# Residue Swaps on a Minibinder for 5-Carboxymethyl-2-hydroxymuconate Delta-Isomerase

Let's begin with the surface our binder covers. It belongs to 5-carboxymethyl-2-hydroxymuconate Delta-isomerase from Acinetobacter, and it is made mostly of helices and loops. Greasy side chains, acids and bases all share this patch, so a binder needs both packing and polar partners.

Structures and outcomes here are computed, not measured: each swap's effect is inferred from how a structure prediction model rates the interface.

Target sequence: MPHLIANYSENIKDLKVKELLLNMNKALFSTGLFATSEEIKSRGQCNYDVVIGLDSKEEAYLHIILYILSGRNDEEKDYLSRTLLKTVEQEITTTKREEISIQICIEVTEIDRKSYNKKII

Starting binder sequence: SLEYIGAPFQEHPGGLEALEEINKQLLALVREYYEAGTMTEEELFQRARAIIASVYKKYGMDLEELGDEADAHVRYLLDNAKRTYADQQ

The binder is a small helical protein of 89 residues. Helix 1 lies by target Glu75 and Tyr79, helix 2 by target Phe29 and Ser30, and helix 4 by the loops around target Leu33 and Arg72. Each round tries several swaps at once on the parent, meaning the best design so far.

## Round 1: Leu2, Gly6 and Asn80

The swaps are isoleucine in place of Leu2, glutamine in place of Gly6 and leucine in place of Asn80. In the parent, Leu2 packs against target Glu75, Glu76 and Tyr79, and Gly6 makes a backbone hydrogen bond to Tyr79. Asn80's side chain hydrogen-bonds to target Arg72 and to the backbone of Gly32 and Leu33.

Together they are computed to be strongly unfavorable, and the parent stays. The model settles on no reliable pose, so there are no new contacts to read. One likely factor is that leucine's side chain cannot make asparagine's hydrogen bonds.

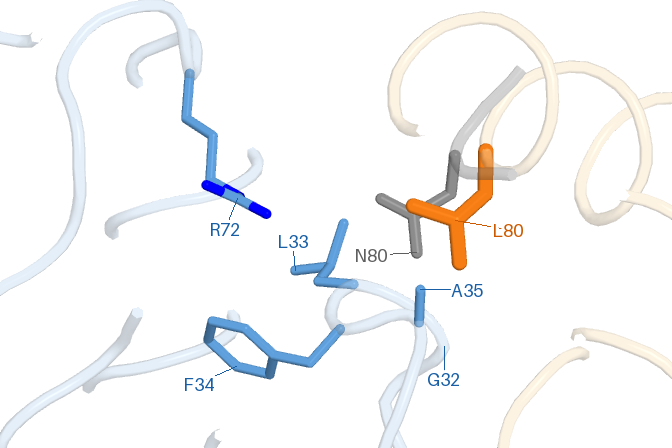
Leucine (orange) in place of Asn80 (gray), near target residues Gly32, Leu33 and Arg72 (blue). Each close-up shows one of several predicted models, with close polar atoms joined by dashes; the description keeps to bonds found in a majority of the models.

## Round 2: Ile5, Phe9 and Arg83

Now leucine in place of Ile5, tryptophan in place of Phe9 and glutamate in place of Arg83. Ile5 and Phe9 only graze the target. Arg83's side chain hydrogen-bonds to the backbone of target Gly71 and packs against Arg72, despite the like charges of Arg72 and Arg113 nearby.

This set, too, is computed to be strongly unfavorable; the parent is unchanged. Glu83 does gain a salt bridge with target Arg113, as opposite charges allow. Elsewhere, though, Gly6 loses its bond to Tyr79 and Asn23 its bond to the backbone of target Ala35. Perhaps the new bridge doesn't repay those losses.

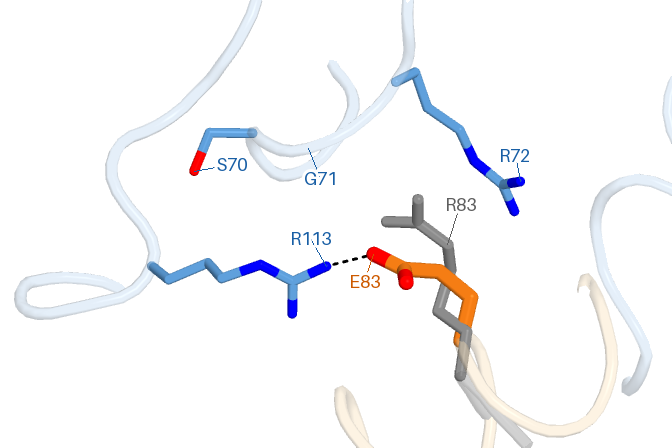
Glutamate in place of Arg83, near target residues Gly71, Arg72 and Arg113.

## Round 3: Leu16, Glu20 and Arg83

We try tryptophan in place of Leu16, lysine in place of Glu20 and tyrosine in place of Arg83. Leu16 packs on target Lys26 and Ser30. Glu20 packs on target Phe29 and hydrogen-bonds to Ser37, although like-charged Glu38 is close. Arg83 holds the Gly71 backbone, as before.

The outcome is computed to be strongly unfavorable, so the parent remains. Again the model offers no trustworthy pose. Tryptophan is much bulkier than leucine and may not fit, but the three swaps can't be separated.

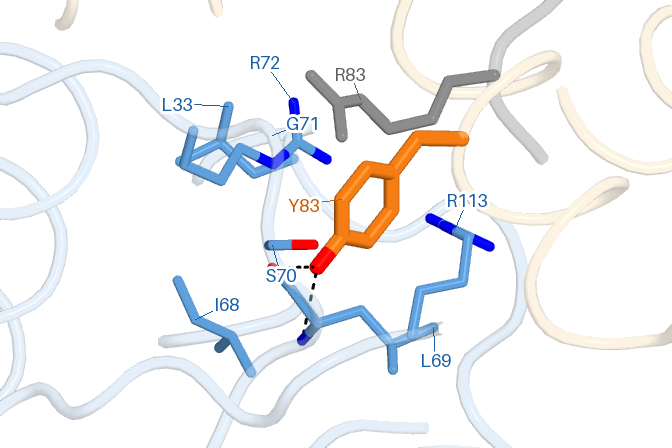
Tyrosine in place of Arg83, near target residues Leu69, Gly71, Arg72 and Arg113.

## Round 4: Leu19, Arg83 and Gln88

Here come histidine in place of Leu19, tyrosine in place of Arg83 and aspartate in place of Gln88. Leu19 packs on target Phe29 and Ser30, Arg83 keeps its role at Gly71 and Arg72, and Gln88 just brushes Thr36.

Strongly unfavorable is the computed verdict, and the parent holds. The predicted pose is too uncertain to interpret. Histidine is more polar than leucine, which probably suits Phe29 less well.

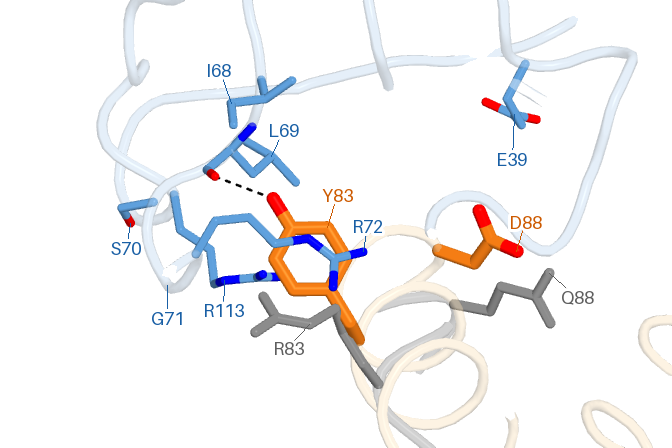
Tyrosine in place of Arg83 and aspartate in place of Gln88, near target residues Glu39, Gly71, Arg72 and Arg113.

## Round 5: Tyr4, Gly6, Thr84 and Gln88

Four swaps: asparagine in place of Tyr4, glutamine in place of Gly6, aspartate in place of Thr84 and asparagine in place of Gln88. Tyr4 has no steady target contact, Gly6 has its backbone bond to Tyr79, Thr84 packs on target Ala35, and Gln88 brushes Thr36.

This combination is computed to be favorable and becomes the new parent. Gln6 now packs on target Thr31. Asp84 hydrogen-bonds to Thr36 and to the backbone of Ala35 and Thr36, even with like-charged Glu39 close by. Asn88 hydrogen-bonds to Glu39, while Asn4 stays free. Binder Tyr76 also moves from target Glu76 to the backbone of Thr31. The added polar contacts plausibly help, though no single swap earns the credit.

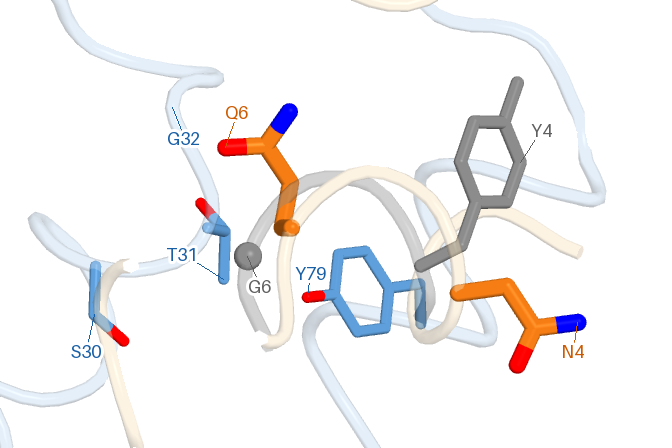
Glutamine in place of Gly6 and asparagine in place of Tyr4, near target residues Ser30, Thr31, Gly32 and Tyr79.

## Round 6: Leu2, Gln6 and Tyr76

On this parent go valine in place of Leu2, asparagine in place of Gln6 and leucine in place of Tyr76. Leu2 packs on target Glu75, Glu76 and Tyr79, and Gln6 on Thr31. Tyr76 hydrogen-bonds to the Thr31 backbone and packs on Thr31, Gly32 and Leu33.

The set is computed to be strongly unfavorable, leaving the parent in place. Val2 loses Glu76 and Asn6 still holds Thr31, but Leu76 merely grazes the target. Leucine has neither tyrosine's hydroxyl nor its ring, a likely part of the loss.

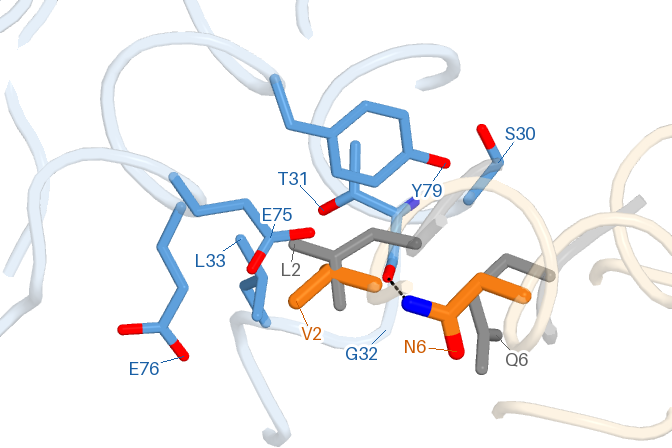
Asparagine in place of Gln6 and valine in place of Leu2, near target residues Thr31, Glu75, Glu76 and Tyr79.

## Round 7: Phe9, Leu27 and Arg83

Next, arginine in place of Phe9, isoleucine in place of Leu27 and serine in place of Arg83. Phe9 and Leu27 make only light contact, with target Ser30 and with Ala35 and Thr36. Arg83 holds the Gly71 backbone and packs on Arg72.

Computed result: strongly unfavorable, with the parent kept. No dependable pose emerges. Serine is far shorter than arginine and probably can't replace its contacts.

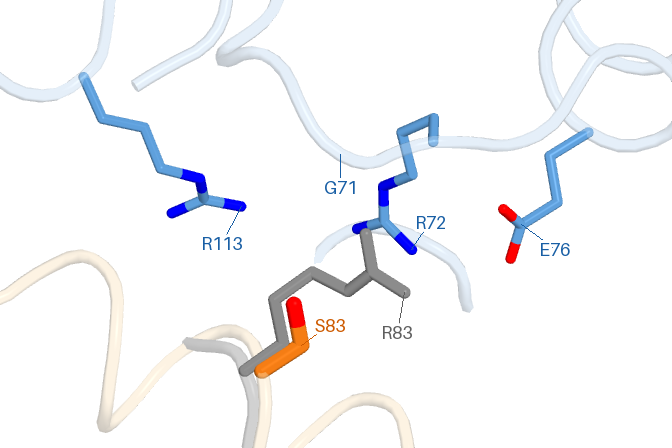
Serine in place of Arg83, near target residues Gly71, Arg72, Glu76 and Arg113.

## Round 8: Ser1, Leu16 and Asn80

The swaps are aspartate in place of Ser1, arginine in place of Leu16 and histidine in place of Asn80. Ser1 has no steady contact; Leu16 packs on target Lys26 and Ser30; Asn80 hydrogen-bonds to Arg72 and the Gly32 backbone.

They are computed to be strongly unfavorable, and the parent stands. Asp1 remains free. His80 keeps Arg72 but loses the Gly32 bond. Arg16 sits close to Lys26, and the two positive charges likely repel.

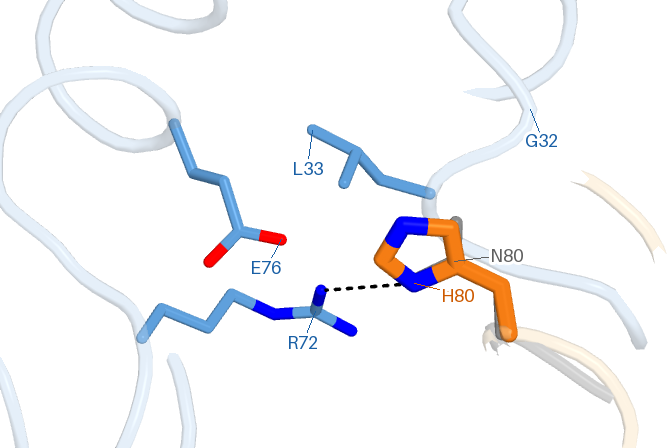
Histidine in place of Asn80, near target residues Gly32, Leu33, Arg72 and Glu76.

## Round 9: Gln10, Gly14 and His73

This round brings threonine in place of Gln10, glutamate in place of Gly14 and phenylalanine in place of His73. Gln10 hydrogen-bonds to target Ser30; the other two have no steady target contact.

The trio is computed to be favorable, and it is carried into a new parent. Yet Thr10 only grazes Ser30, and Glu14 and Phe73 still touch nothing steadily. The contacts don't explain this gain.

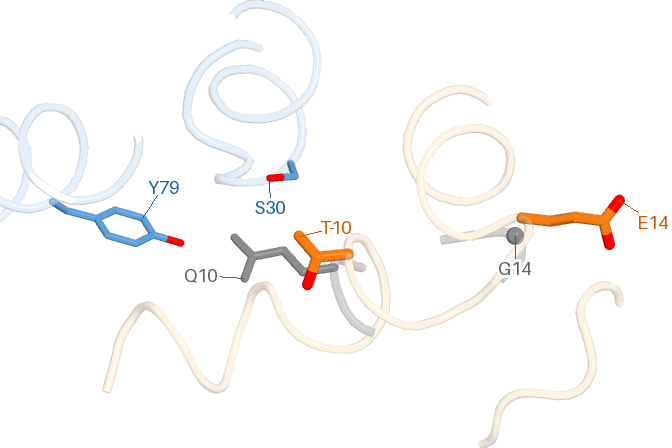
Threonine in place of Gln10 and glutamate in place of Gly14, near target residues Ser30 and Tyr79.

## Round 10: Ile5, Tyr56 and Glu65

We put phenylalanine in place of Ile5, phenylalanine in place of Tyr56 and alanine in place of Glu65. None of the old residues holds the target steadily.

Again the change is computed to be favorable, giving a new parent with all three swaps. The new residues don't hold the target either. Leu2 regains packing on target Glu76 and Glu3 on Tyr79, but other contacts vanish, so the cause stays open.

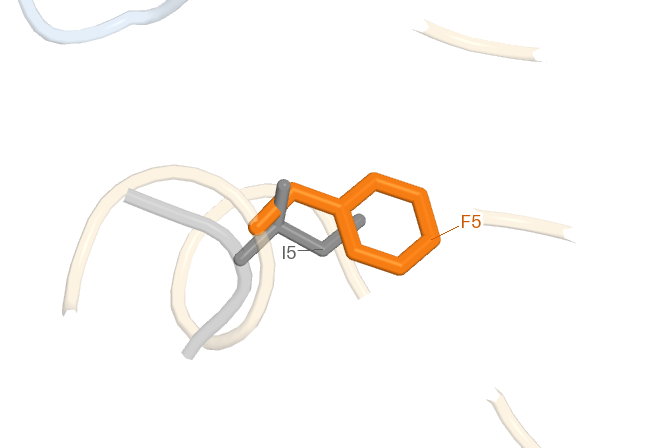
Phenylalanine in place of Ile5, with no target residue close enough to be drawn.

## Round 11: Leu19, Glu20 and Asp87

Consider proline in place of Leu19, lysine in place of Glu20 and glutamate in place of Asp87. Leu19 packs on target Phe29 and Ser30, Glu20 packs on Phe29 and hydrogen-bonds to Ser37, and Asp87 packs on Leu69 and forms a salt bridge with Arg113.

The set is computed to be strongly unfavorable; the parent is retained. Glu87 keeps the salt bridge, but Pro19 loses Ser30 and Lys20 loses Ser37. Proline tends to disrupt helices, and position 19 lies in one, so it is a reasonable suspect.

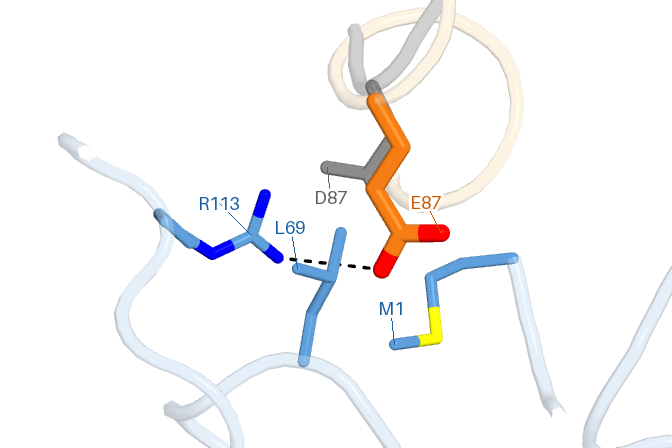
Glutamate in place of Asp87, near target residues Met1, Leu69 and Arg113.

## Round 12: Leu2, Leu16 and Leu77

Three leucines change: arginine in place of Leu2, valine in place of Leu16 and alanine in place of Leu77. Leu2 packs on target Glu75, Glu76 and Tyr79, Leu16 on Lys26 and Ser30, and Leu77 grazes Gly32.

This proves strongly unfavorable by computation, and the parent survives. Arg2 gains salt bridges with Glu75 and Glu76. However, Val16 touches only Phe29, Ala77 touches nothing steadily, and Gln6 loses contacts with Ser30, Thr31 and Tyr79. The lost packing may outweigh the new charge pairs.

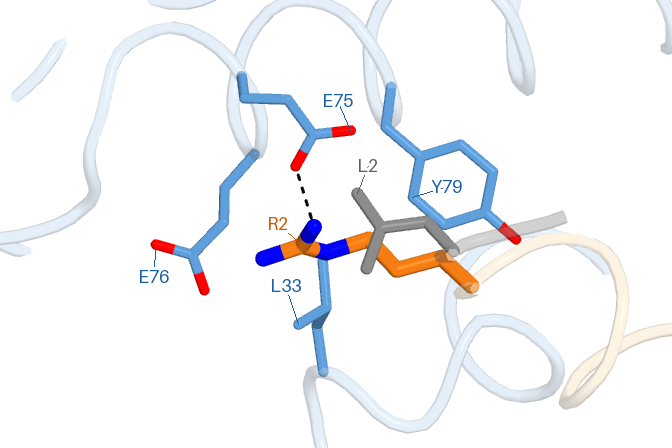
Arginine in place of Leu2, near target residues Glu75, Glu76 and Tyr79.

## Round 13: Leu16, Leu19, Glu20 and Asn80

Methionine in place of Leu16, valine in place of Leu19, proline in place of Glu20 and lysine in place of Asn80 go in together. The old residues hold target Lys26 and Ser30; Phe29 and Ser30; Phe29 and Ser37; and Arg72 with the Gly32 backbone, respectively.

All told, the swaps are computed to be strongly unfavorable, and the parent persists. The model gives no firm pose. Proline within helix 2 is one plausible cause among four.

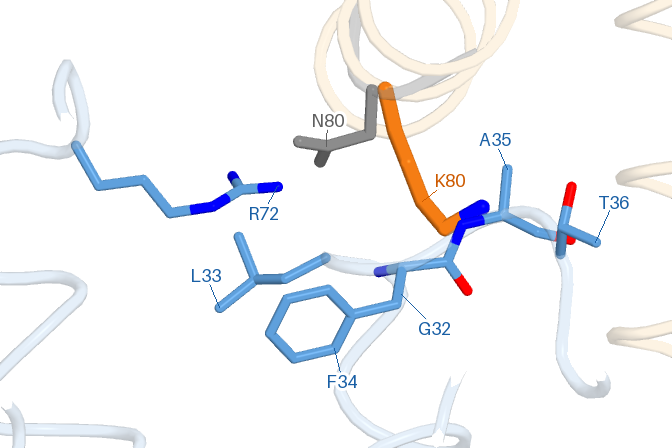
Lysine in place of Asn80, laid onto the earlier design's pose, near target residues Gly32, Leu33 and Arg72.

## Round 14: Gln6, Leu16 and Asp84

Now proline in place of Gln6, isoleucine in place of Leu16 and serine in place of Asp84. Gln6 hydrogen-bonds to target Ser30 and Tyr79, Leu16 packs on Lys26 and Ser30, and Asp84 packs on Ala35 and hydrogen-bonds to Thr36, side chain and backbone.

The result is computed to be unfavorable, though less severely than many sets so far, and the parent stays. Pro6 packs but makes no hydrogen bond, Ile16 shifts to Phe29, and Ser84 keeps only the Thr36 side-chain bond. Proline's side chain has no polar group to replace glutamine's, which likely costs something.

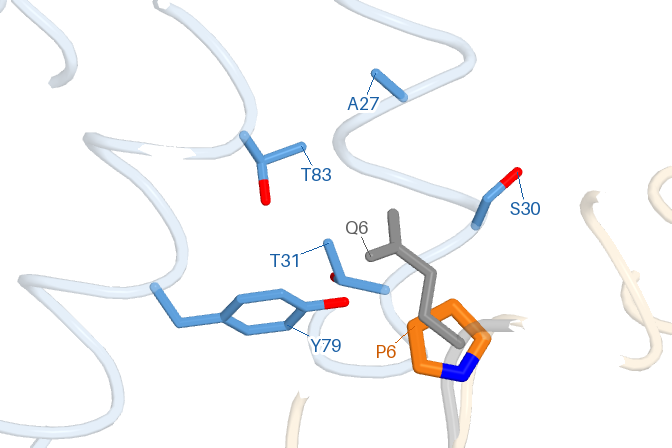
Proline in place of Gln6, near target residues Ser30, Thr31 and Tyr79.

## Round 15: Leu2, Glu3 and Asn80

Three aromatics arrive: phenylalanine in place of Leu2, tyrosine in place of Glu3 and tyrosine in place of Asn80. Leu2 packs on target Glu75, Glu76 and Tyr79, Glu3 forms a salt bridge with Arg82, and Asn80 bonds to Arg72 and the Gly32 backbone.

They are computed to be unfavorable, again short of the worst, so the parent continues. Phe2 keeps the packing. Tyr3 loses the salt bridge, and Tyr80 trades its old hydrogen bonds for one to Glu76. Uncharged tyrosine can't replace glutamate's charge pairing, a probable cost.

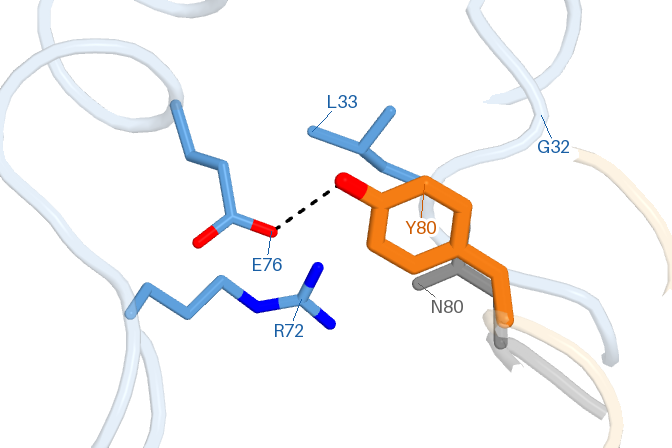
Tyrosine in place of Asn80, near target residues Gly32, Leu33, Arg72 and Glu76.

## Round 16: Leu2, Leu19 and Ala81

The swaps are valine in place of Leu2, isoleucine in place of Leu19 and threonine in place of Ala81. Leu2 and Leu19 pack as before, and Ala81 grazes target Ala35.

The computed outcome is strongly unfavorable, and the parent is kept. Ile19 still packs on Phe29 and Ser30, and Thr81 still grazes. Val2, however, reaches only Tyr79, and Glu20 loses Ser37. Valine is smaller than leucine and probably covers less.

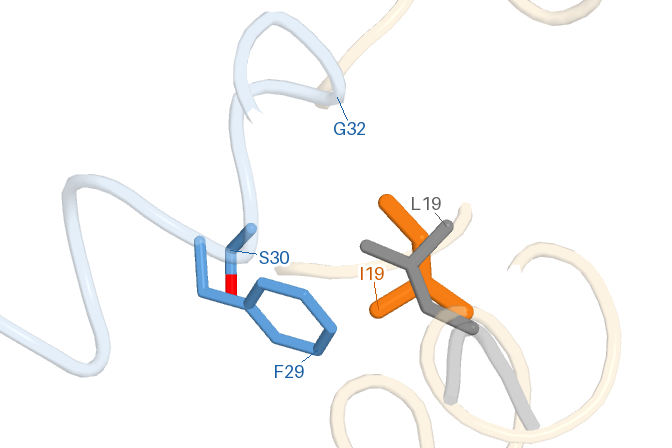
Isoleucine in place of Leu19, near target residues Phe29, Ser30 and Gly32.

## The Final Design

The best design is the parent from round 10, which also carries the swaps from rounds 5 and 9. Against the starting binder it is computed to be strongly favorable, with a confident predicted interface.

Final binder sequence: SLENFQAPFTEHPEGLEALEEINKQLLALVREYYEAGTMTEEELFQRARAIIASVFKKYGMDLEALGDEADAFVRYLLDNAKRDYADNQ

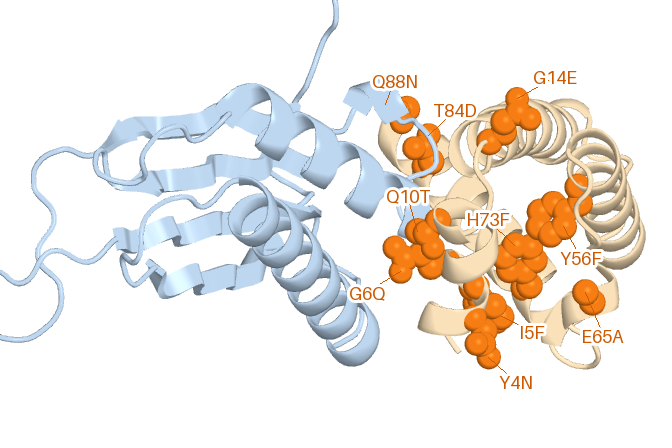
The whole final complex, with the target in pale blue, the binder in pale orange and the side chains that differ from the start as orange spheres.

## What This Target Wants from a Binder

Swaps always came in groups, so these lessons are what the predictions favor, not proof for any one position.

Keep leucine at 2, 16 and 19, where it packs by target Tyr79, Lys26 and Phe29. Every replacement tried there, whether larger, smaller, polar or charged, sat in an unfavorable set.

Keep polar side chains that match their partners: asparagine at 80 for Arg72 and the Gly32 backbone, arginine at 83 for the Gly71 backbone, and glutamate at 20 for Ser37. No substitute tried at these positions came out ahead. Glutamate at 3 and aspartate at 87 supply salt bridges to Arg82 and Arg113. Tyrosine at 76 serves the Thr31 backbone and Leu33.

Glutamine at 6, aspartate at 84 and asparagine at 88 arrived in a favorable set and add polar contacts, though glutamine at 6 also appeared in an unfavorable one.

Avoid proline inside the contacting helices, and positive charge beside Lys26. Don't count on a new salt bridge to make up for lost contacts elsewhere. And remember that some favorable swaps, such as those at 5, 56 and 73, never touch the target steadily; the contacts leave their benefit unexplained.